The target is a NUDIX hydrolase from Leptospiraceae.

Target sequence: MIDFFVKKKGLRVRVAALIQDAKGKVLLIQQKKNTSGYWLLPGGGIEFGESAEEALKRELKEELDLEVTKSSFLLVNESIDPNRKRHLIQLVFLVQVKALLPKLNPKEKAISGFGYFTNVEIQKMDLRPDIKEYFKKKKRNPSIYLSSNWVAES

Starting minibinder sequence: GDDDEDEADEAELRRFQEIVARAKAKGESLAPYAASIQSFFQRMARKGKRTPALQKLFEEFMKLMVEN

All structures and binding effects described here are computed predictions, and none has been measured.

Round 1 applies A45W/L54F to the starting design, the first baseline. In binder helix 2, Ala45 rests against target Leu104 and Phe114 and shares a backbone hydrogen bond with Leu104; Leu54, in helix 3, grazes target Leu101. The pair is predicted to be very harmful, leaving no reliable binding pose. Tryptophan may be too large where the two backbones meet.

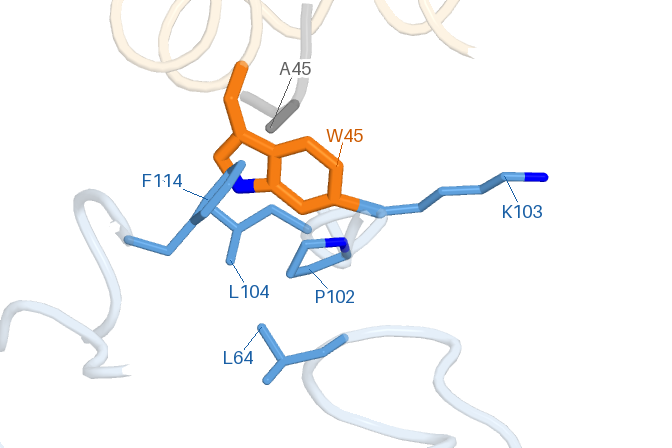
A45W beside target Leu104 and Phe114, with the old side chain gray, the new one orange and target residues blue. The close-ups each come from a single predicted structure, whose polar contacts are dashed; only those that persist from model to model count as bonds in the text.

Round 2 tries M62L/K63L/E67D. Met62 in helix 3 lies against target Asp21 and Tyr116, while Lys63 and Glu67 have no lasting contacts. The mutations are predicted to boost binding and become the baseline. Leu62 keeps target Tyr116 and trades Asp21 for Leu100, plausibly a better partner for a nonpolar side chain. Leu63 brushes target Ala22 and Lys23, Asp67 brushes Thr118 and Glu121, and binder Met65 gains a backbone hydrogen bond to target Lys25.

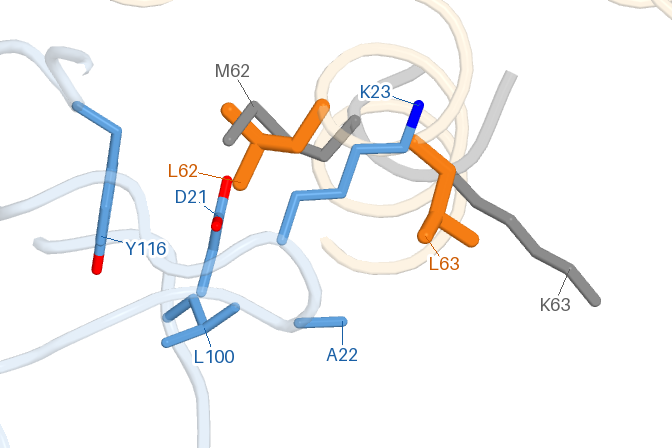
M62L/K63L with target Asp21, Ala22, Lys23, Leu100 and Tyr116.

Round 3 tests A45L/R46H/N68L. Ala45 sits against target Leu104 and Phe114, Arg46 hydrogen-bonds to the backbone of target Ser112, and the terminal Asn68 skims target Thr118. Predicted binding diminishes sharply, and no dependable pose emerges. Leucine may crowd position 45, and histidine may fall short of the backbone that arginine reaches.

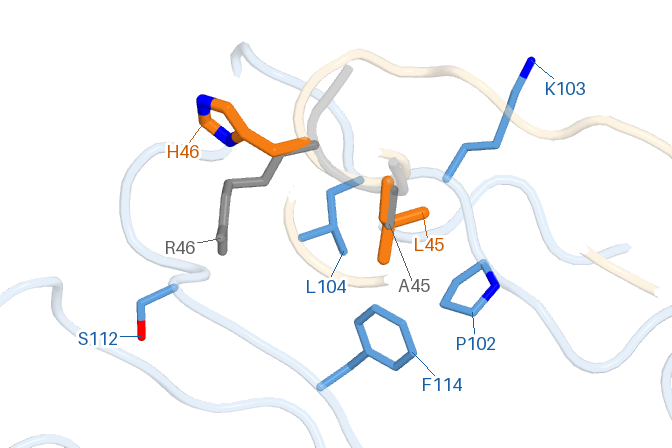
A45L/R46H on the earlier pose, near target Leu104, Ser112 and Phe114.

Round 4 brings G48Q/F58I. The binder's loop residue Gly48 only grazes target Lys103, whereas Phe58 in helix 3 nestles among target Leu100, Leu101, Phe114 and Tyr116. The prediction is strongly harmful, with no credible complex. Isoleucine probably cannot cover this hydrophobic patch as a ring does, though losing glycine could also strain the loop.

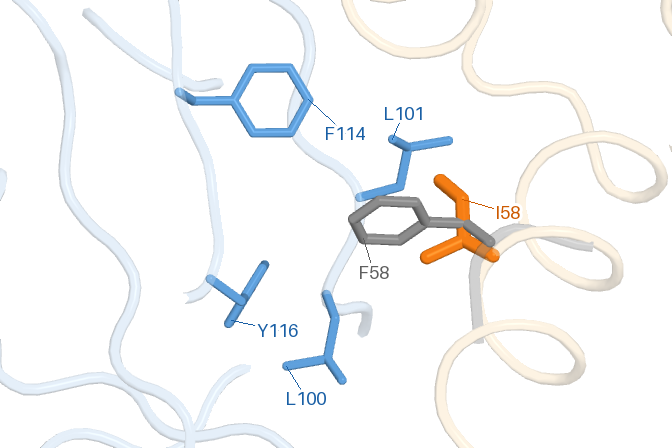
F58I on the earlier pose, among target Leu100, Leu101, Phe114 and Tyr116.

Round 5 combines F41K/Q42A/E59R. Phe41 leans on target Leu101, Gln42 lies against target Phe114 and hydrogen-bonds to its backbone, and Glu59 lightly meets target Ala99 and Leu100. Together they are predicted to diminish binding greatly, and the binder's placement becomes uncertain. Alanine cannot make the side-chain hydrogen bond, and lysine likely suits a leucine neighbor poorly.

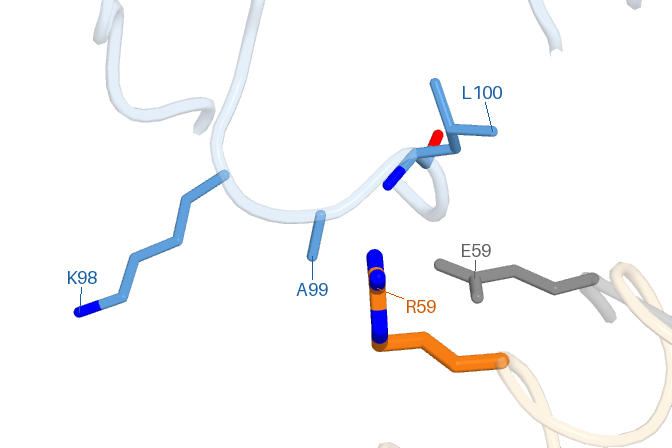
E59R on the earlier pose, near target Lys98, Ala99 and Leu100.

Round 6 introduces F58P/E59H/N68L, replacing the ring on the target's hydrophobic patch and two residues with only light contacts. This is predicted to be highly harmful, and no trustworthy pose remains. Proline removes the ring and lacks the backbone NH a helix needs, so it may also distort helix 3.

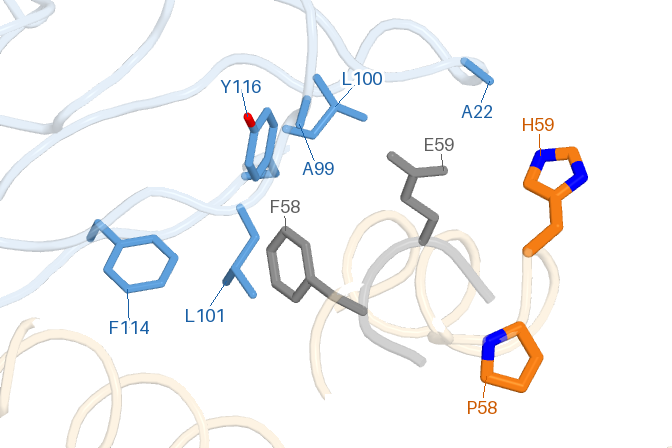
F58P/E59H on the earlier pose, near target Ala99, Leu100, Leu101, Phe114 and Tyr116.

Round 7 makes P32S/N68Q. Pro32, in a binder loop, has no stable contact, and Asn68 skims target Thr118. The pair is predicted to diminish binding, so the baseline stands. Neither new residue engages the target steadily. Binder Gln55 picks up target Leu101, but binder Met65 loses its hydrogen bond to target Lys25, suggesting a looser tail.

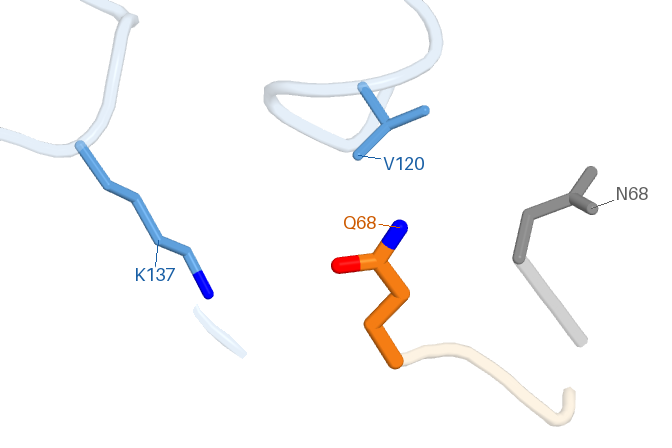
N68Q with the old binder laid onto the new pose, showing target Val120 and Lys137.

Round 8 pairs A45W/L63Y. Ala45 adjoins target Leu104 and Phe114, and Leu63 brushes target Ala22 and Lys23. A large drop in binding is predicted, without a convincing pose. Tryptophan at 45 has now fared badly with two different companions, which points to a shortage of room there.

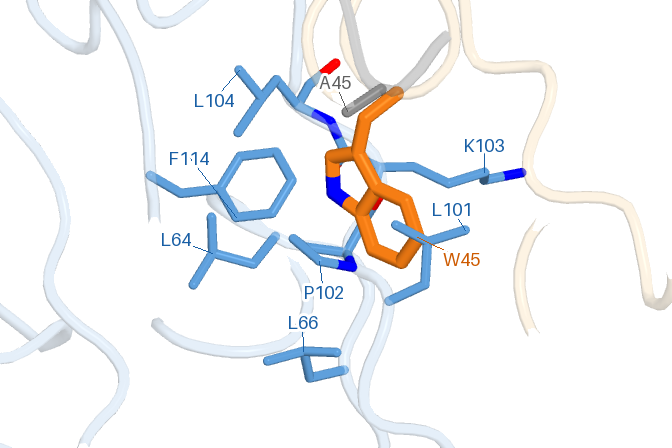
A45W on the earlier pose, near target Leu101, Pro102, Lys103, Leu104 and Phe114.

Round 9 examines F41A/Q42R/R50I. Phe41 touches target Leu101, and Gln42 bonds to target Phe114. Arg50, in the loop between helices 2 and 3, forms a salt bridge with target Asp65 and hydrogen-bonds to the backbones of Asp65 and Leu101. The set is predicted to be severely harmful and yields no reliable pose. Isoleucine offers neither arginine's charge nor its hydrogen-bond donors, one likely cause among three substantial changes.

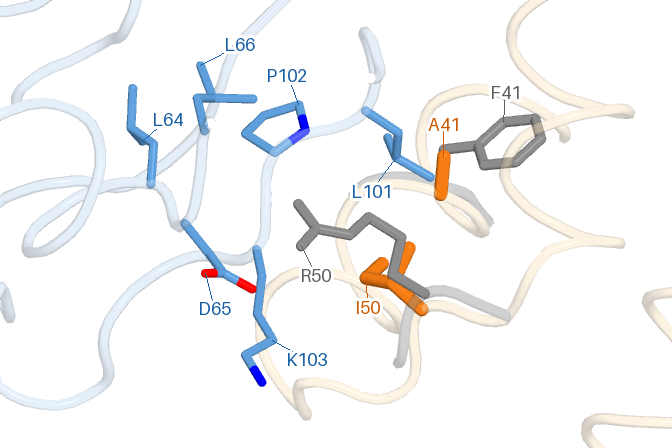
F41A/R50I near target Asp65, Leu101, Pro102 and Lys103.

Round 10 applies Q42D/R46E/R50Y to residues that hydrogen-bond to the target backbone at Phe114, Ser112, and Asp65 and Leu101, respectively. Binding is predicted to diminish steeply, with no settled placement. Carboxylates cannot donate hydrogen bonds to backbone carbonyls, and tyrosine cannot form the salt bridge, so all three links may suffer.

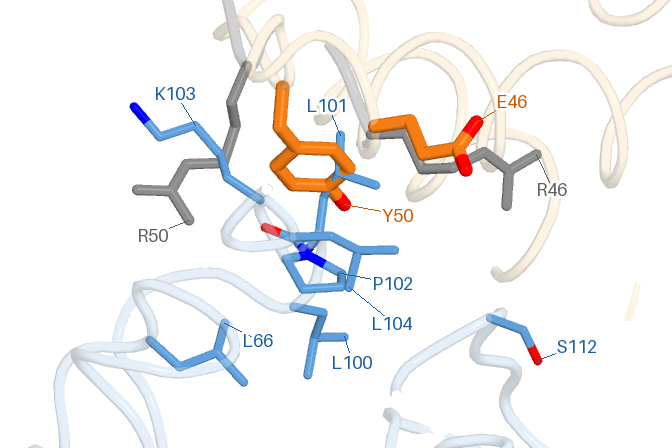
R46E/R50Y on the earlier pose, near target Leu101, Lys103, Leu104 and Ser112.

Round 11 tries Q42M/R46H/E59D. Gln42 and Arg46 hold the target strand at Phe114 and Ser112, while Glu59 grazes target Ala99 and Leu100. Here the predicted effect is very harmful, and the pose is unresolved. Methionine is about glutamine's size but lacks its amide, hinting that filling the space is not enough.

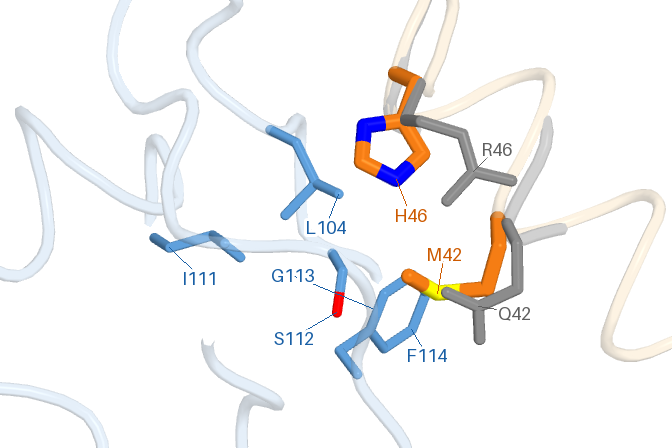
Q42M/R46H on the earlier pose, beside target Ser112, Gly113 and Phe114.

Round 12 tests A45R/R50L/L62V. Ala45 bonds to target Leu104, Arg50 pairs with target Asp65, and Leu62 rests on target Leu100 and Tyr116. The trio is predicted to diminish binding greatly and gives no dependable complex. Crowding at 45, a lost charge at 50 and shorter reach at 62 could each contribute.

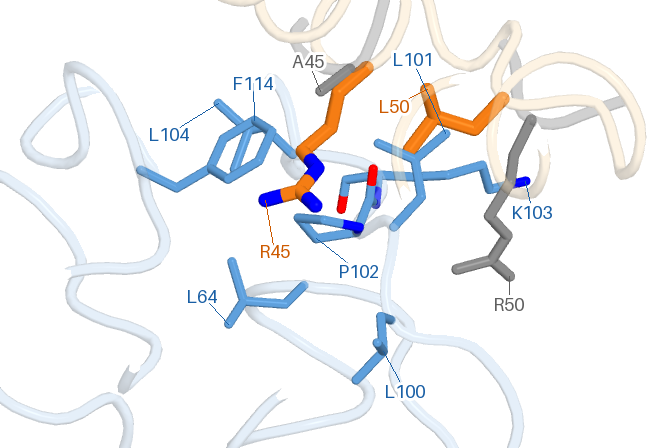
A45R/R50L on the earlier pose, near target Leu101, Lys103, Leu104 and Phe114.

Round 13 makes Q42N/M65E. Gln42 lies on target Phe114 and bonds to its backbone, and Met65 in the binder's tail has a backbone hydrogen bond to target Lys25. The pair is predicted to be very helpful and becomes the baseline. Asn42 keeps the Phe114 contacts and adds target Gly113, while Glu65 forms a salt bridge with Lys25. Binder Gln38 now bonds to the Phe114 backbone, and binder Asp67 and Asn68 gain a salt bridge and a backbone hydrogen bond, respectively, with target Lys23. The shorter amide may fit the strand more snugly, and the acidic tail may suit the two lysines; their shares cannot be separated.

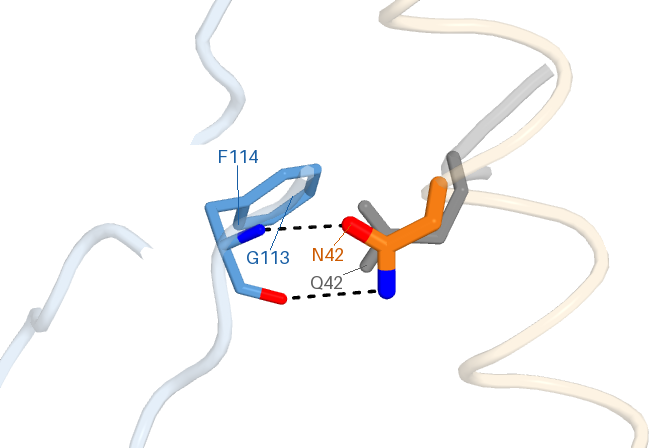
Q42N beside target Gly113 and Phe114.

Round 14 introduces F41W/E65Y. Phe41 now only brushes target Leu101 and Phe114, and Glu65 pairs with target Lys25. These mutations are predicted to be strongly harmful. The binder adopts a different pose, with Trp41 on Phe114 and Tyr65 lying against Lys25 and making a backbone hydrogen bond to it. These contacts apparently do not offset the lost salt bridge or the shift.

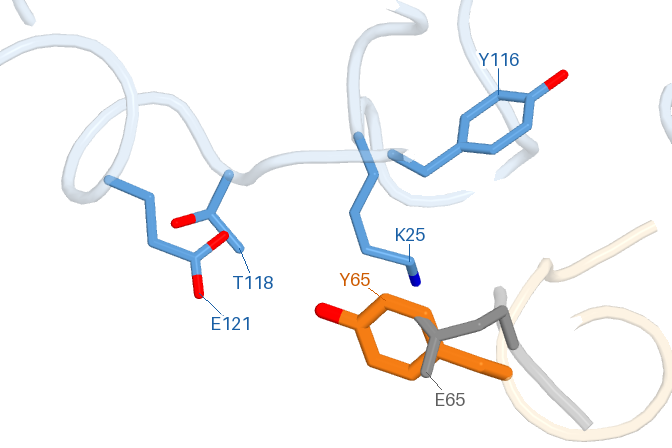
E65Y with the old binder laid onto the new pose, near target Lys25, Tyr116, Thr118 and Glu121.

Round 15 brings F58L/L62I. Phe58 covers target Leu100, Leu101, Phe114 and Tyr116, and Leu62 shares Leu100 and Tyr116. Predicted binding diminishes markedly. Leu58 keeps only the two leucines, and Ile62 meets target Asp21 instead of its former partners. Binder Asn42 loses target Gly113, and binder Asn68 loses its bonds to target Lys23 and Gly24. Shape evidently matters here, beyond hydrophobicity.

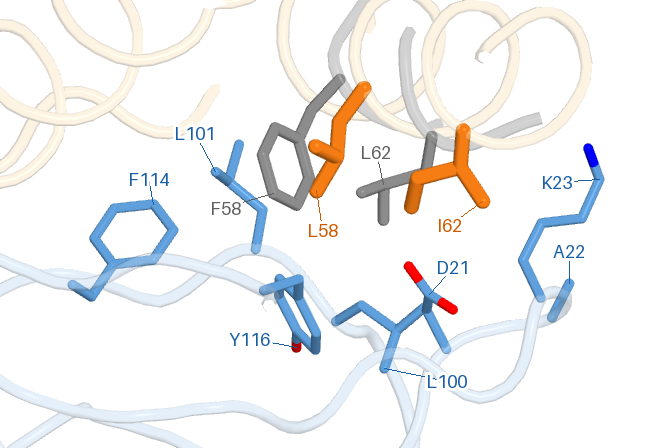
F58L/L62I with target Asp21, Leu100, Leu101, Phe114 and Tyr116.

Round 16 combines F41I/N42H/N68Q. Phe41 has light contacts, and Asn42 sits on target Gly113 and Phe114. Asn68 hydrogen-bonds to target Lys23, Gly24 and Asn119 and touches Lys25 and Thr118. The combination is predicted to be very harmful. Ile41 keeps the light contacts and His42 retains Phe114 but not Gly113, while Gln68 has no lasting partner. Other binder contacts are reshuffled, with Ala45 losing its packing on target Leu104 and Leu62 leaving target Leu100. The undone network at 68 is a plausible cause.

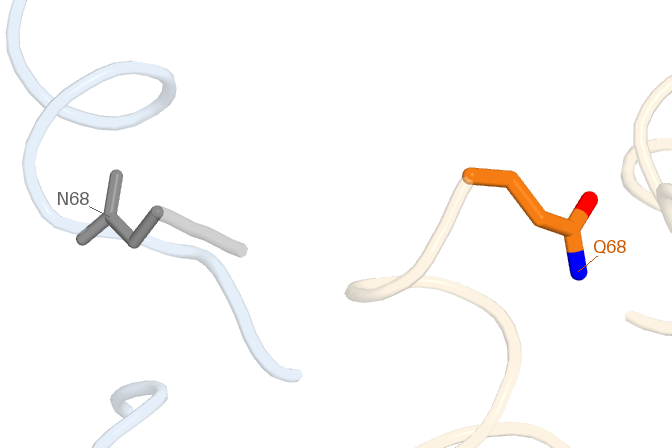
N68Q with the old binder laid onto the new pose, with no target residue near enough to draw.

Round 17 applies R46N/F58I. Arg46 touches target Ser112 and bonds to its backbone, and Phe58 spans the target's hydrophobic patch. A steep loss of binding is predicted, with no credible pose. Both replacements are smaller and may fail to reach their partners.

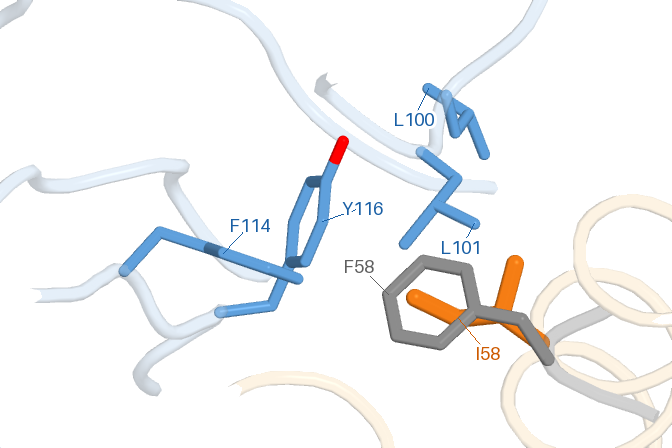
F58I among target Leu100, Leu101, Phe114 and Tyr116.

Round 18 tries R50V/N68W. Arg50 pairs with target Asp65 but also lies near the like-charged target Lys103, and Asn68 ties the tail to target Lys23, Gly24 and Asn119. The pair is predicted to be highly harmful, leaving the placement uncertain. Any relief from repulsion seems outweighed by the loss of polar contacts.

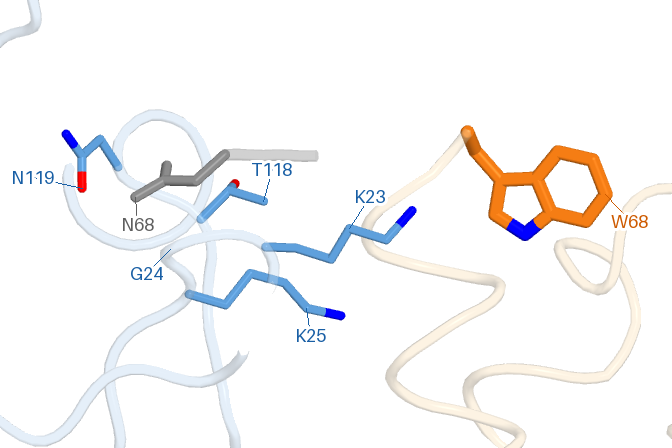
N68W on the earlier pose, near target Lys23, Gly24, Lys25, Thr118 and Asn119.

The best design is the round 13 baseline, carrying Q42N/M62L/K63L/M65E/E67D. It has a confidently modelled interface and is predicted to bind far better than the start.

Final sequence: GDDDEDEADEAELRRFQEIVARAKAKGESLAPYAASIQSFFNRMARKGKRTPALQKLFEEFLLLEVDN

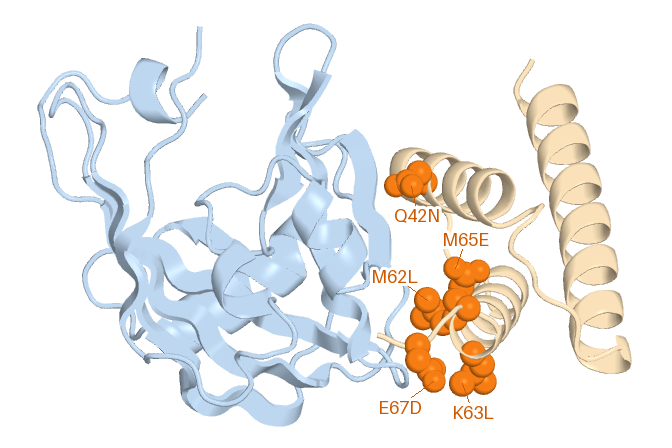
The final complex, with the target pale blue, the binder pale orange and the side chains that differ from the start as orange spheres.

Since no mutation was tested alone, the preferences at individual positions are inferences. At the core, the predictions favor binder Phe58 and Leu62 on the target patch formed by Leu100, Leu101, Phe114 and Tyr116. Along helix 2, they favor amides at 38 and 42, with asparagine at 42, to bond to the target's Phe114 backbone, a small alanine at 45 against target Leu104, and long arginines at 46 and 50 to reach target Ser112 and Asp65. In the tail, they favor acidic residues at 65 and 67 facing target Lys25 and Lys23, and asparagine at 68 beside target Gly24 and Asn119. They disfavor bulk at 45, a nonaromatic residue at 58, valine or isoleucine at 62, and replacements that give up the arginines, the tail's charge or its terminal asparagine.